# Mutational analysis of a minibinder against a RelE/ParE family toxin

The binder covered a surface formed mainly by one helix and the loop after it on a type II toxin-antitoxin system RelE/ParE family toxin from Chitinophagaceae. All structures and outcomes described here were predicted computationally, and none was measured.

Target sequence: MIVRWSKRAQSELQLAYDYIKLDSSQNAEKVKDKLISRTETLAAFPEIYPLDKYKINNRGRYRAFVLYHYRISYKVMKDAVLIVRLRHTSMSPLSY

Starting binder, 63 residues: QSDREALKRFYRRVMRTKSPKRVRRLVEAYAKRQDFSKRDVKLLLKAVEKLFSGKGKKFFLLQ

Folding the sequences together gives this model.
């Protein structure tokens, strides 16, 4: 099973990286690498994290976790895990 | 790259092991190297148990 990133999630990762970089390029790289690294575990264990409570009409395919104050939401598909959102936890939780 | 290799090595070792104690050790070592919180270690153990349940084996790693 492979891990893919939606265009929105890629943009949100870039925004998070750019925001952290304002204070520390080294920390921005570290956080980015750790977020990506954790998503690689999903290739073997897609159902490790609980169902995403912020997903409207979640039929059991959307899950989420928090790392370094970022909530990462993903969809479990037959042949892939799709990373769909990445948002800082200090932002208002928004349904999607 | 090295995170993908670490996951593949971990998965391979887990799948060829028949001892629940050894499986738990492998999970805990991988989780420590990948900086999993205590909560996430428990989630990984549960996920590994489910994997073996699908192969007709039953392990109890959380007790």
């Amino acid at each position: 099973m492979i891990v893919r990133w939606s265009k929105r999630a890629q943009s949100e990762l870039q925004l998070a990286y750019d925001y952290i970089k304002l204070d520390s390029s080294q920390n921005a790289e570290k956080v980015k690498d750790k977020l990506i690294s954790r998503t690689e575990t999903l290739a073997a264990f897609p159902e490790i994290y609980p169902l995403d409570k912020y997903k409207i009409n979640n039929r059991g395919r959307y899950r989420a976790f928090v790392l370094y104050h970022y909530r990462i939401s993903y969809k479990v598909m037959k042949d892939a895990v799709l990373i769909v959102r990445l948002r800082h936890t200090s932002m208002s939780p928004l349904s999607y | 790259q090295s995170d993908r290799e670490a996951l593949k090595r971990f998965y391979r070792r887990v799948m060829r092991t028949k001892s629940p104690k050894r499986v738990r050790r492998l999970v805990e070592a991988y989780a420590k190297r990948q900086d999993f919180s205590k909560r996430d270690v428990k989630l990984l153990l549960k996920a590994v148990e489910k994997l073996f349940s699908g192969k007709g084996k039953k392990f109890f790693l959380l007790q």

Each step was compared with the parent sequence, the best design up to that point. Residues belong to the binder unless marked as the target's.

## Helices facing target Phe45

Step 1, p.Arg39Phe/p.Val48Met, changed two residues of helix 3: Arg39 had no stable target contact, and Val48 lay against target Phe45. The variant showed a loss of predicted affinity. Met48 still met that ring and Phe39 found no partner, so the contacts left the loss unexplained.

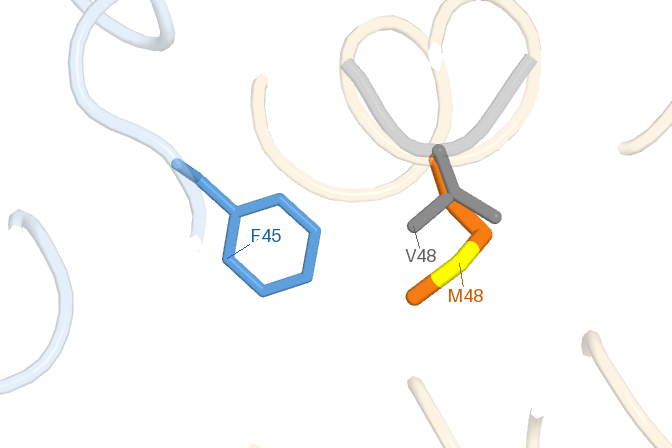
p.Val48Met beside target Phe45, with the old side chain in gray, the new in orange and the target in blue. Throughout, dashed lines are the polar contacts of just the one model drawn; the description keeps to bonds found in a majority of the models.

Step 2 was p.Leu7Gln/p.Ala47Ile. Leu7, in helix 1, rested on target Thr41 and Ala44, and Ala47, in helix 3, on target Phe45 and Ile48. Predicted affinity stood far below that of the parent sequence, and no reliable binding mode emerged. A polar amide may have suited the first site poorly, or a branched side chain crowded the second.

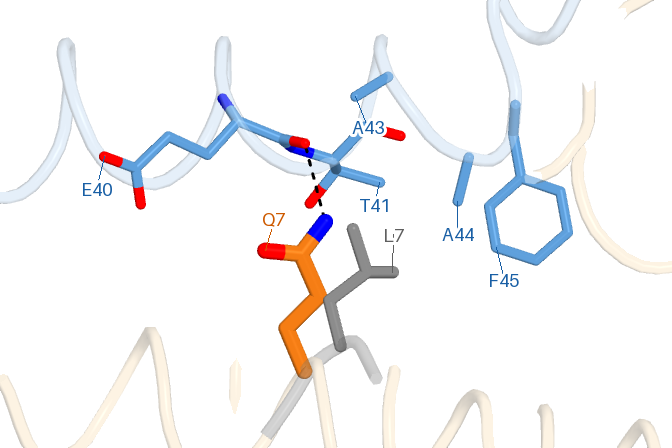
p.Leu7Gln with target Glu40, Thr41, Ala43, Ala44 and Phe45.

## Around target Ser37 and Arg38

In step 3, p.Asp3Pro/p.Arg33Glu, the outgoing Asp3 hydrogen-bonded to target Ser37, while Arg33 of helix 2 had no lasting partner. With these mutations, predicted binding was enhanced, and both were carried forward. Pro3 lay against target Ser37 and Glu40, and Glu33 stayed free, although Lys50 lost its salt bridge to target Glu47. Proline suits the first turn of a helix, and removing a negative charge near target Glu40 may also have helped.

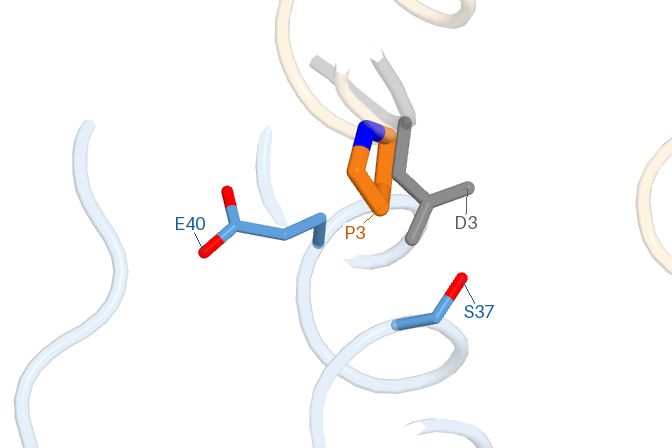
p.Asp3Pro with target Ser37 and Glu40.

Step 4 introduced p.Tyr11Val/p.Gln34His/p.Leu51Met. Tyr11 touched target Ala44, Gln34 hydrogen-bonded to target Ser37, and Leu51 only grazed target Phe45. The result was a gain in predicted affinity, and this variant became the parent sequence. His34 kept the hydrogen bond, Val11 and Met51 both met target Phe45, and Glu33 and Asp35 engaged target Lys34. Better enclosure of the aromatic ring plausibly outweighed the loss of Leu7's contact with it and of Arg4's salt bridge to target Glu40.

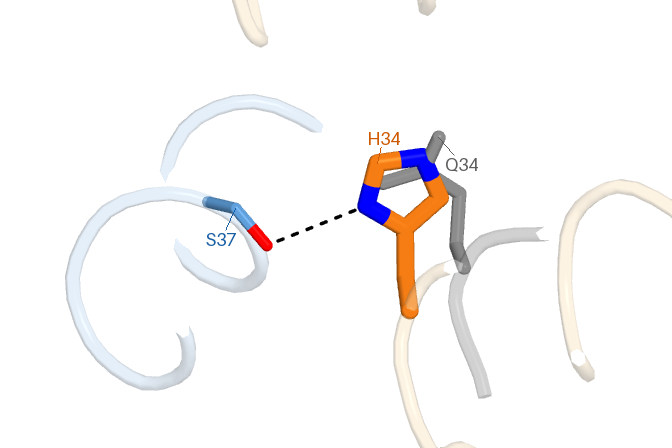
p.Gln34His with target Ser37.

Step 5, p.Ser37Val/p.Asp40Gly, replaced a loop serine that brushed target Arg38 and a helix 3 aspartate salt-bridged to it. Predicted affinity fell far below that of the parent sequence, and the binder could not be placed with confidence. Loss of the charge pair was a likely factor, though both mutations could also have destabilized the start of helix 3.

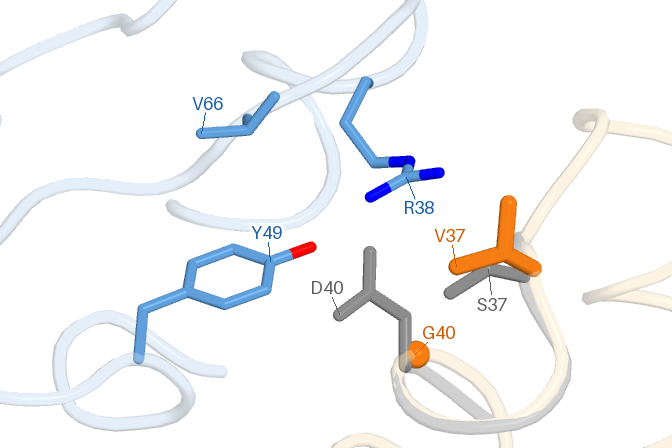
p.Ser37Val/p.Asp40Gly laid onto the earlier design's pose, with target Arg38, Tyr49 and Val66.

## The target helix and its adjoining loop

Step 6 was p.Ser19Thr/p.Ala47Ser; Ser19 sat in a loop without a target partner, and Ala47 touched target Phe45 and Ile48. Predicted binding was maintained, and the parent sequence stayed. Thr19 remained free and Ser47 kept only the contact with target Phe45, suggesting room for a small polar group there.

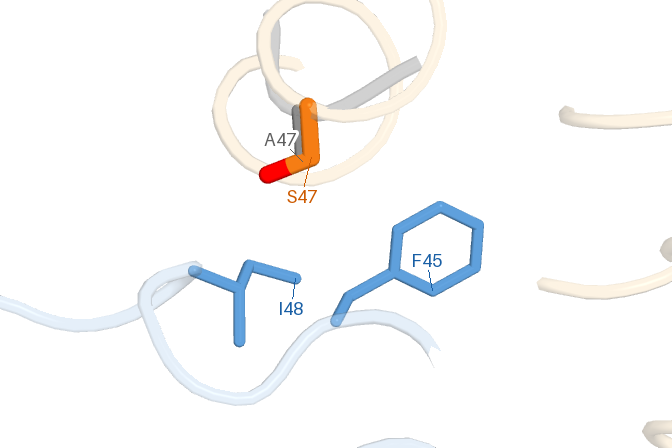
p.Ala47Ser with target Phe45 and Ile48.

Step 7, p.Pro3Lys/p.Met51Tyr, altered Pro3, beside target Ser37 and Glu40, and Met51, against target Phe45. Predicted affinity declined. Lys3 additionally reached target Ile36 and formed a salt bridge with target Asp33, and Tyr51 still met target Phe45. However, Val11 left that ring, Phe36 left target Thr41, and Asp35 lost its salt bridge to target Lys34, so the new charge pair apparently did not offset a looser fit.

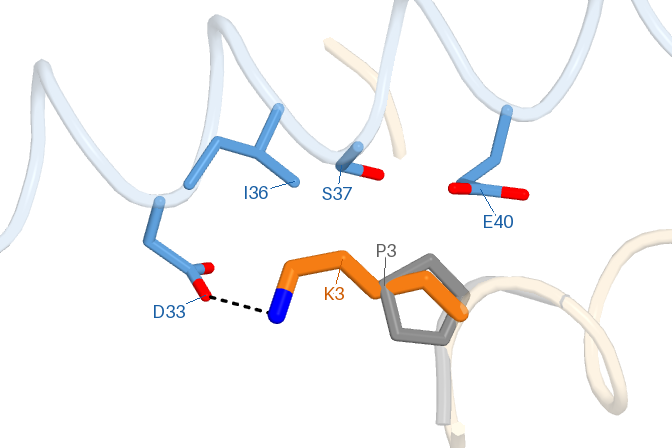
p.Pro3Lys with target Asp33, Ile36, Ser37 and Glu40.

Step 8, p.Leu7Ala/p.Leu43Val, shortened two leucines. Leu7 now spanned target Thr41, Ala43 and Ala44, and Leu43, in helix 3, covered target Ile48 and Tyr49. Predicted affinity stood far below that of the parent sequence. Ala7 touched only target Glu40, whereas Val43 kept its partners. Reduced nonpolar burial probably mattered more than Arg4's restored salt bridge to target Glu40.

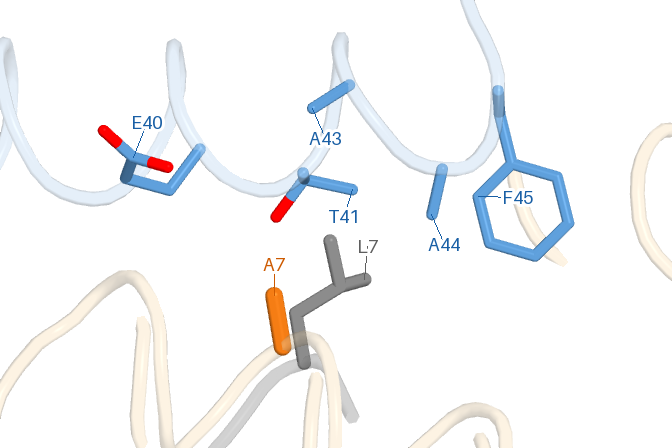
p.Leu7Ala with target Glu40, Thr41, Ala43, Ala44 and Phe45.

## Along helices 1 and 3

Step 9, p.Ala6Gln/p.Phe52Leu, involved residues in helices 1 and 3 with no persistent target contact. Predicted binding was enhanced, and both mutations entered the parent sequence. Neither new residue engaged the target, so the contacts offered no explanation; an effect on the binder's own fold was possible.

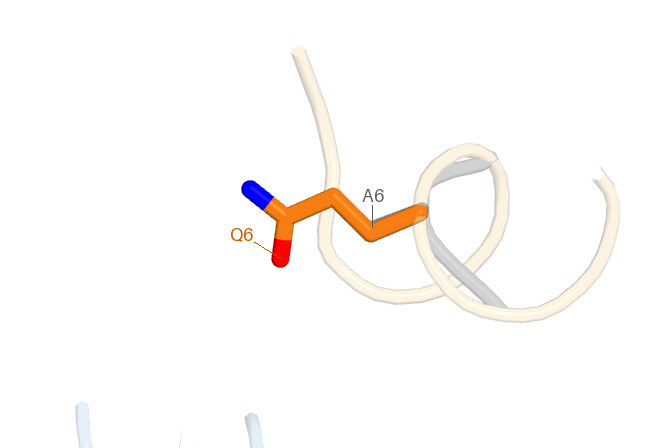
p.Ala6Gln, with no target residue near enough to be drawn.

Step 10 was p.Pro3Met/p.Phe10Tyr/p.Leu43Lys. Pro3 adjoined target Ser37 and Glu40, Phe10 met target Phe45, and Leu43 covered target Ile48 and Tyr49. The variant showed a large loss of predicted affinity. Met3 and Lys43 kept those partners, but Tyr10 and Val11 both disengaged from target Phe45. A hydroxyl and a charge were probably unwelcome on this nonpolar surface.

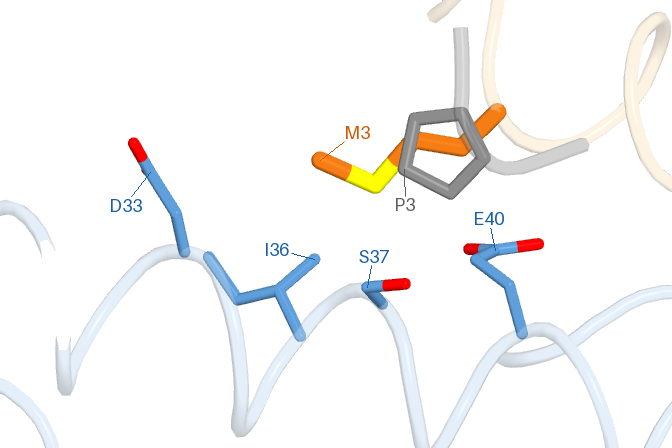
p.Pro3Met with target Asp33, Ile36, Ser37 and Glu40.

In step 11, p.Val11Thr/p.Glu33Gln/p.Ala47Gln, the outgoing Val11 touched target Phe45, Glu33 made a backbone hydrogen bond with target Lys34, and Ala47 met target Phe45 and Ile48. Predicted affinity stood level with that of the parent sequence, which was retained. Each replacement preserved these contacts, presumably because threonine mimics valine's shape, backbone bonds depend little on the side chain, and glutamine can bend toward solvent.

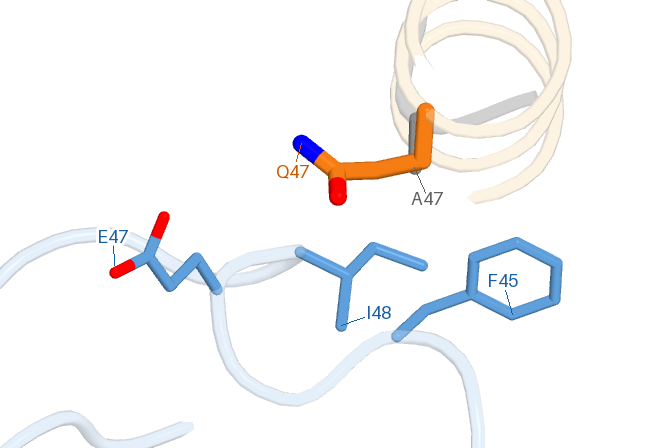
p.Ala47Gln with target Phe45, Glu47 and Ile48.

Step 12, p.Val11Ala/p.Asp40Ala, trimmed the valine against target Phe45 and the aspartate paired with target Arg38. Predicted binding was reduced. Ala11 no longer reached the target and Ala40 scarcely met the arginine; either loss could have been responsible.

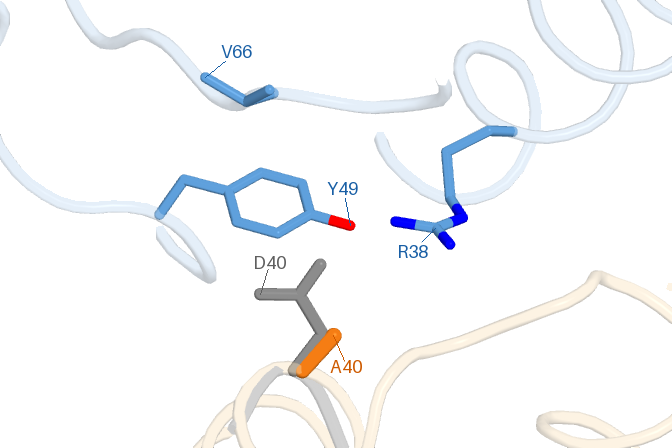
p.Asp40Ala with target Arg38, Tyr49 and Val66.

Step 13, p.Ala47Gln/p.Val48Phe, changed neighbors that both touched target Phe45, with Ala47 also meeting target Ile48. A large loss of predicted affinity followed. Both positions kept their partners, but Tyr30 lost its hydrogen bond to target Thr41, Glu33 its bond to target Lys34, and Leu7 its contact with target Ala43. Since Gln47 had been tolerated in step 11, albeit with other mutations, the likelier cause was bulky Phe48 shifting the binder.

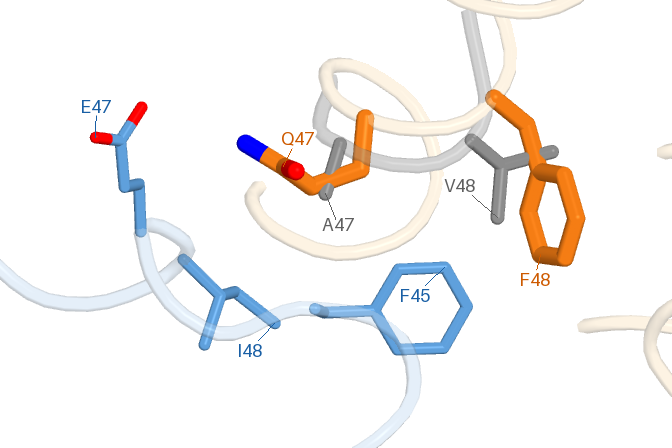
p.Ala47Gln/p.Val48Phe with target Phe45, Glu47 and Ile48.

## Helix 2 and the following loop

Step 14 was p.Val11Gln/p.Phe36Tyr/p.Leu43Gln. Val11 met target Phe45, the loop residue Phe36 lay across target Arg38 and Thr41, and Leu43 covered target Ile48 and Tyr49. Predicted affinity stood far below that of the parent sequence. Gln11 moved to target Ala44, Tyr36 retained only target Arg38, and Gln43 merely skimmed target Ile48. Added polarity seemed to erode the packing at every mutated site.

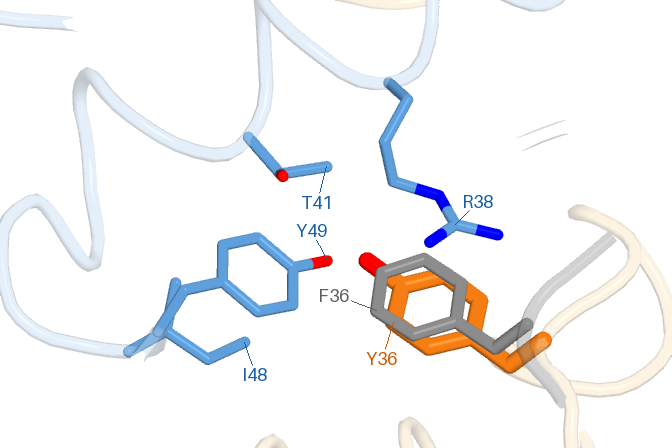
p.Phe36Tyr with target Arg38, Thr41, Ile48 and Tyr49.

Step 15, p.Phe10Ile/p.His34Thr, removed the ring contacting target Phe45 and the histidine hydrogen-bonded to target Ser37. Predicted binding was greatly reduced. Ile10 had no stable partner, and Thr34 kept only the position's backbone hydrogen bond with target Arg38. Both side chains may have been too short to reach.

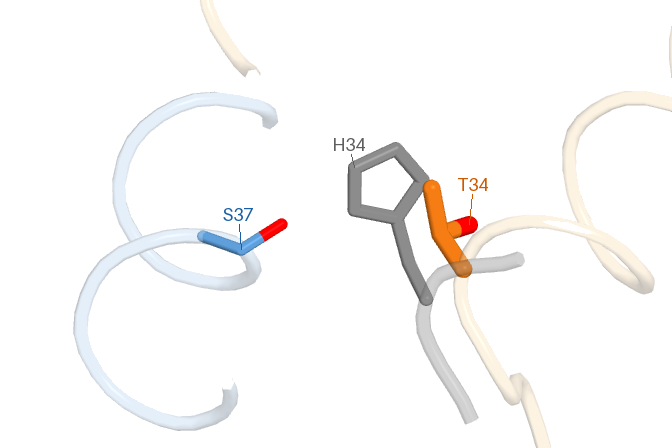
p.His34Thr with target Ser37.

Step 16 was p.Tyr30Ala/p.Glu33Gly/p.Arg39Lys. Tyr30 leaned on and hydrogen-bonded to target Thr41, Glu33 made its backbone bond with target Lys34, and Arg39 lightly touched target Pro50. Predicted affinity dropped steeply, and no dependable complex was obtained. Losing the tyrosine probably removed an anchor, and glycine may have weakened helix 2.

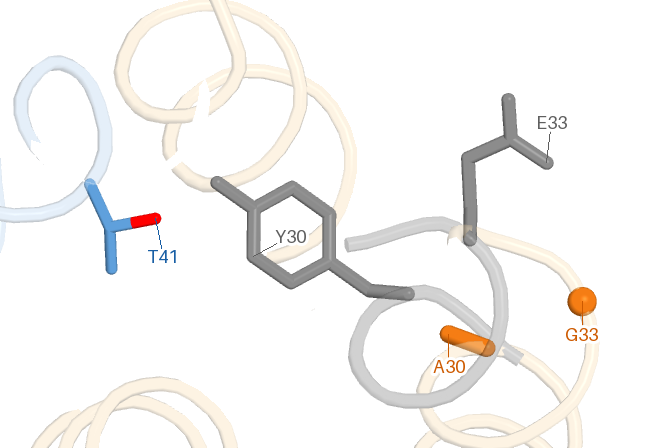
p.Tyr30Ala/p.Glu33Gly laid onto the earlier design's pose, with target Thr41.

## Requirements of the target surface

The best design came from step 9 and carried p.Asp3Pro/p.Ala6Gln/p.Tyr11Val/p.Arg33Glu/p.Gln34His/p.Leu51Met/p.Phe52Leu. Its interface was modelled with confidence, and its predicted affinity far exceeded that of the starting binder.

Final sequence: QSPREQLKRFVRRVMRTKSPKRVRRLVEAYAKEHDFSKRDVKLLLKAVEKMLSGKGKKFFLLQ

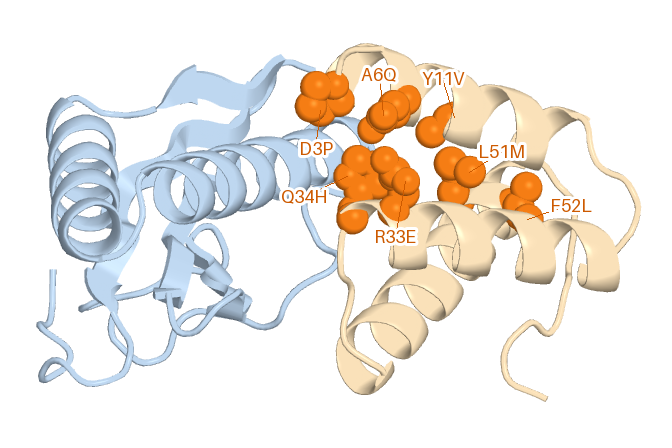
The final complex, with the target pale blue, the binder pale orange and side chains differing from the start as orange spheres.

Because mutations were always combined, individual preferences remained inferences. The predictions favored a close nonpolar fit around target Phe45, supplied by Phe10, Val11, Leu44, Ala47, Val48 and Met51, with Leu7 over target Thr41 to Ala44 and Leu43 over target Ile48 and Tyr49. Along the target helix they favored Pro3, Phe36, hydrogen bonds from Tyr30 to target Thr41 and from His34 to target Ser37, and the acidic Asp35 and Asp40 opposite target Lys34 and Arg38.

Threonine was tolerated at position 11, glutamine at 33, and serine or glutamine at 47. The predictions disfavored variants that enlarged Val48, shortened or added polarity to Leu7, Phe10 or Leu43, hydroxylated Phe36, or stripped the side chain from Tyr30 or Asp40.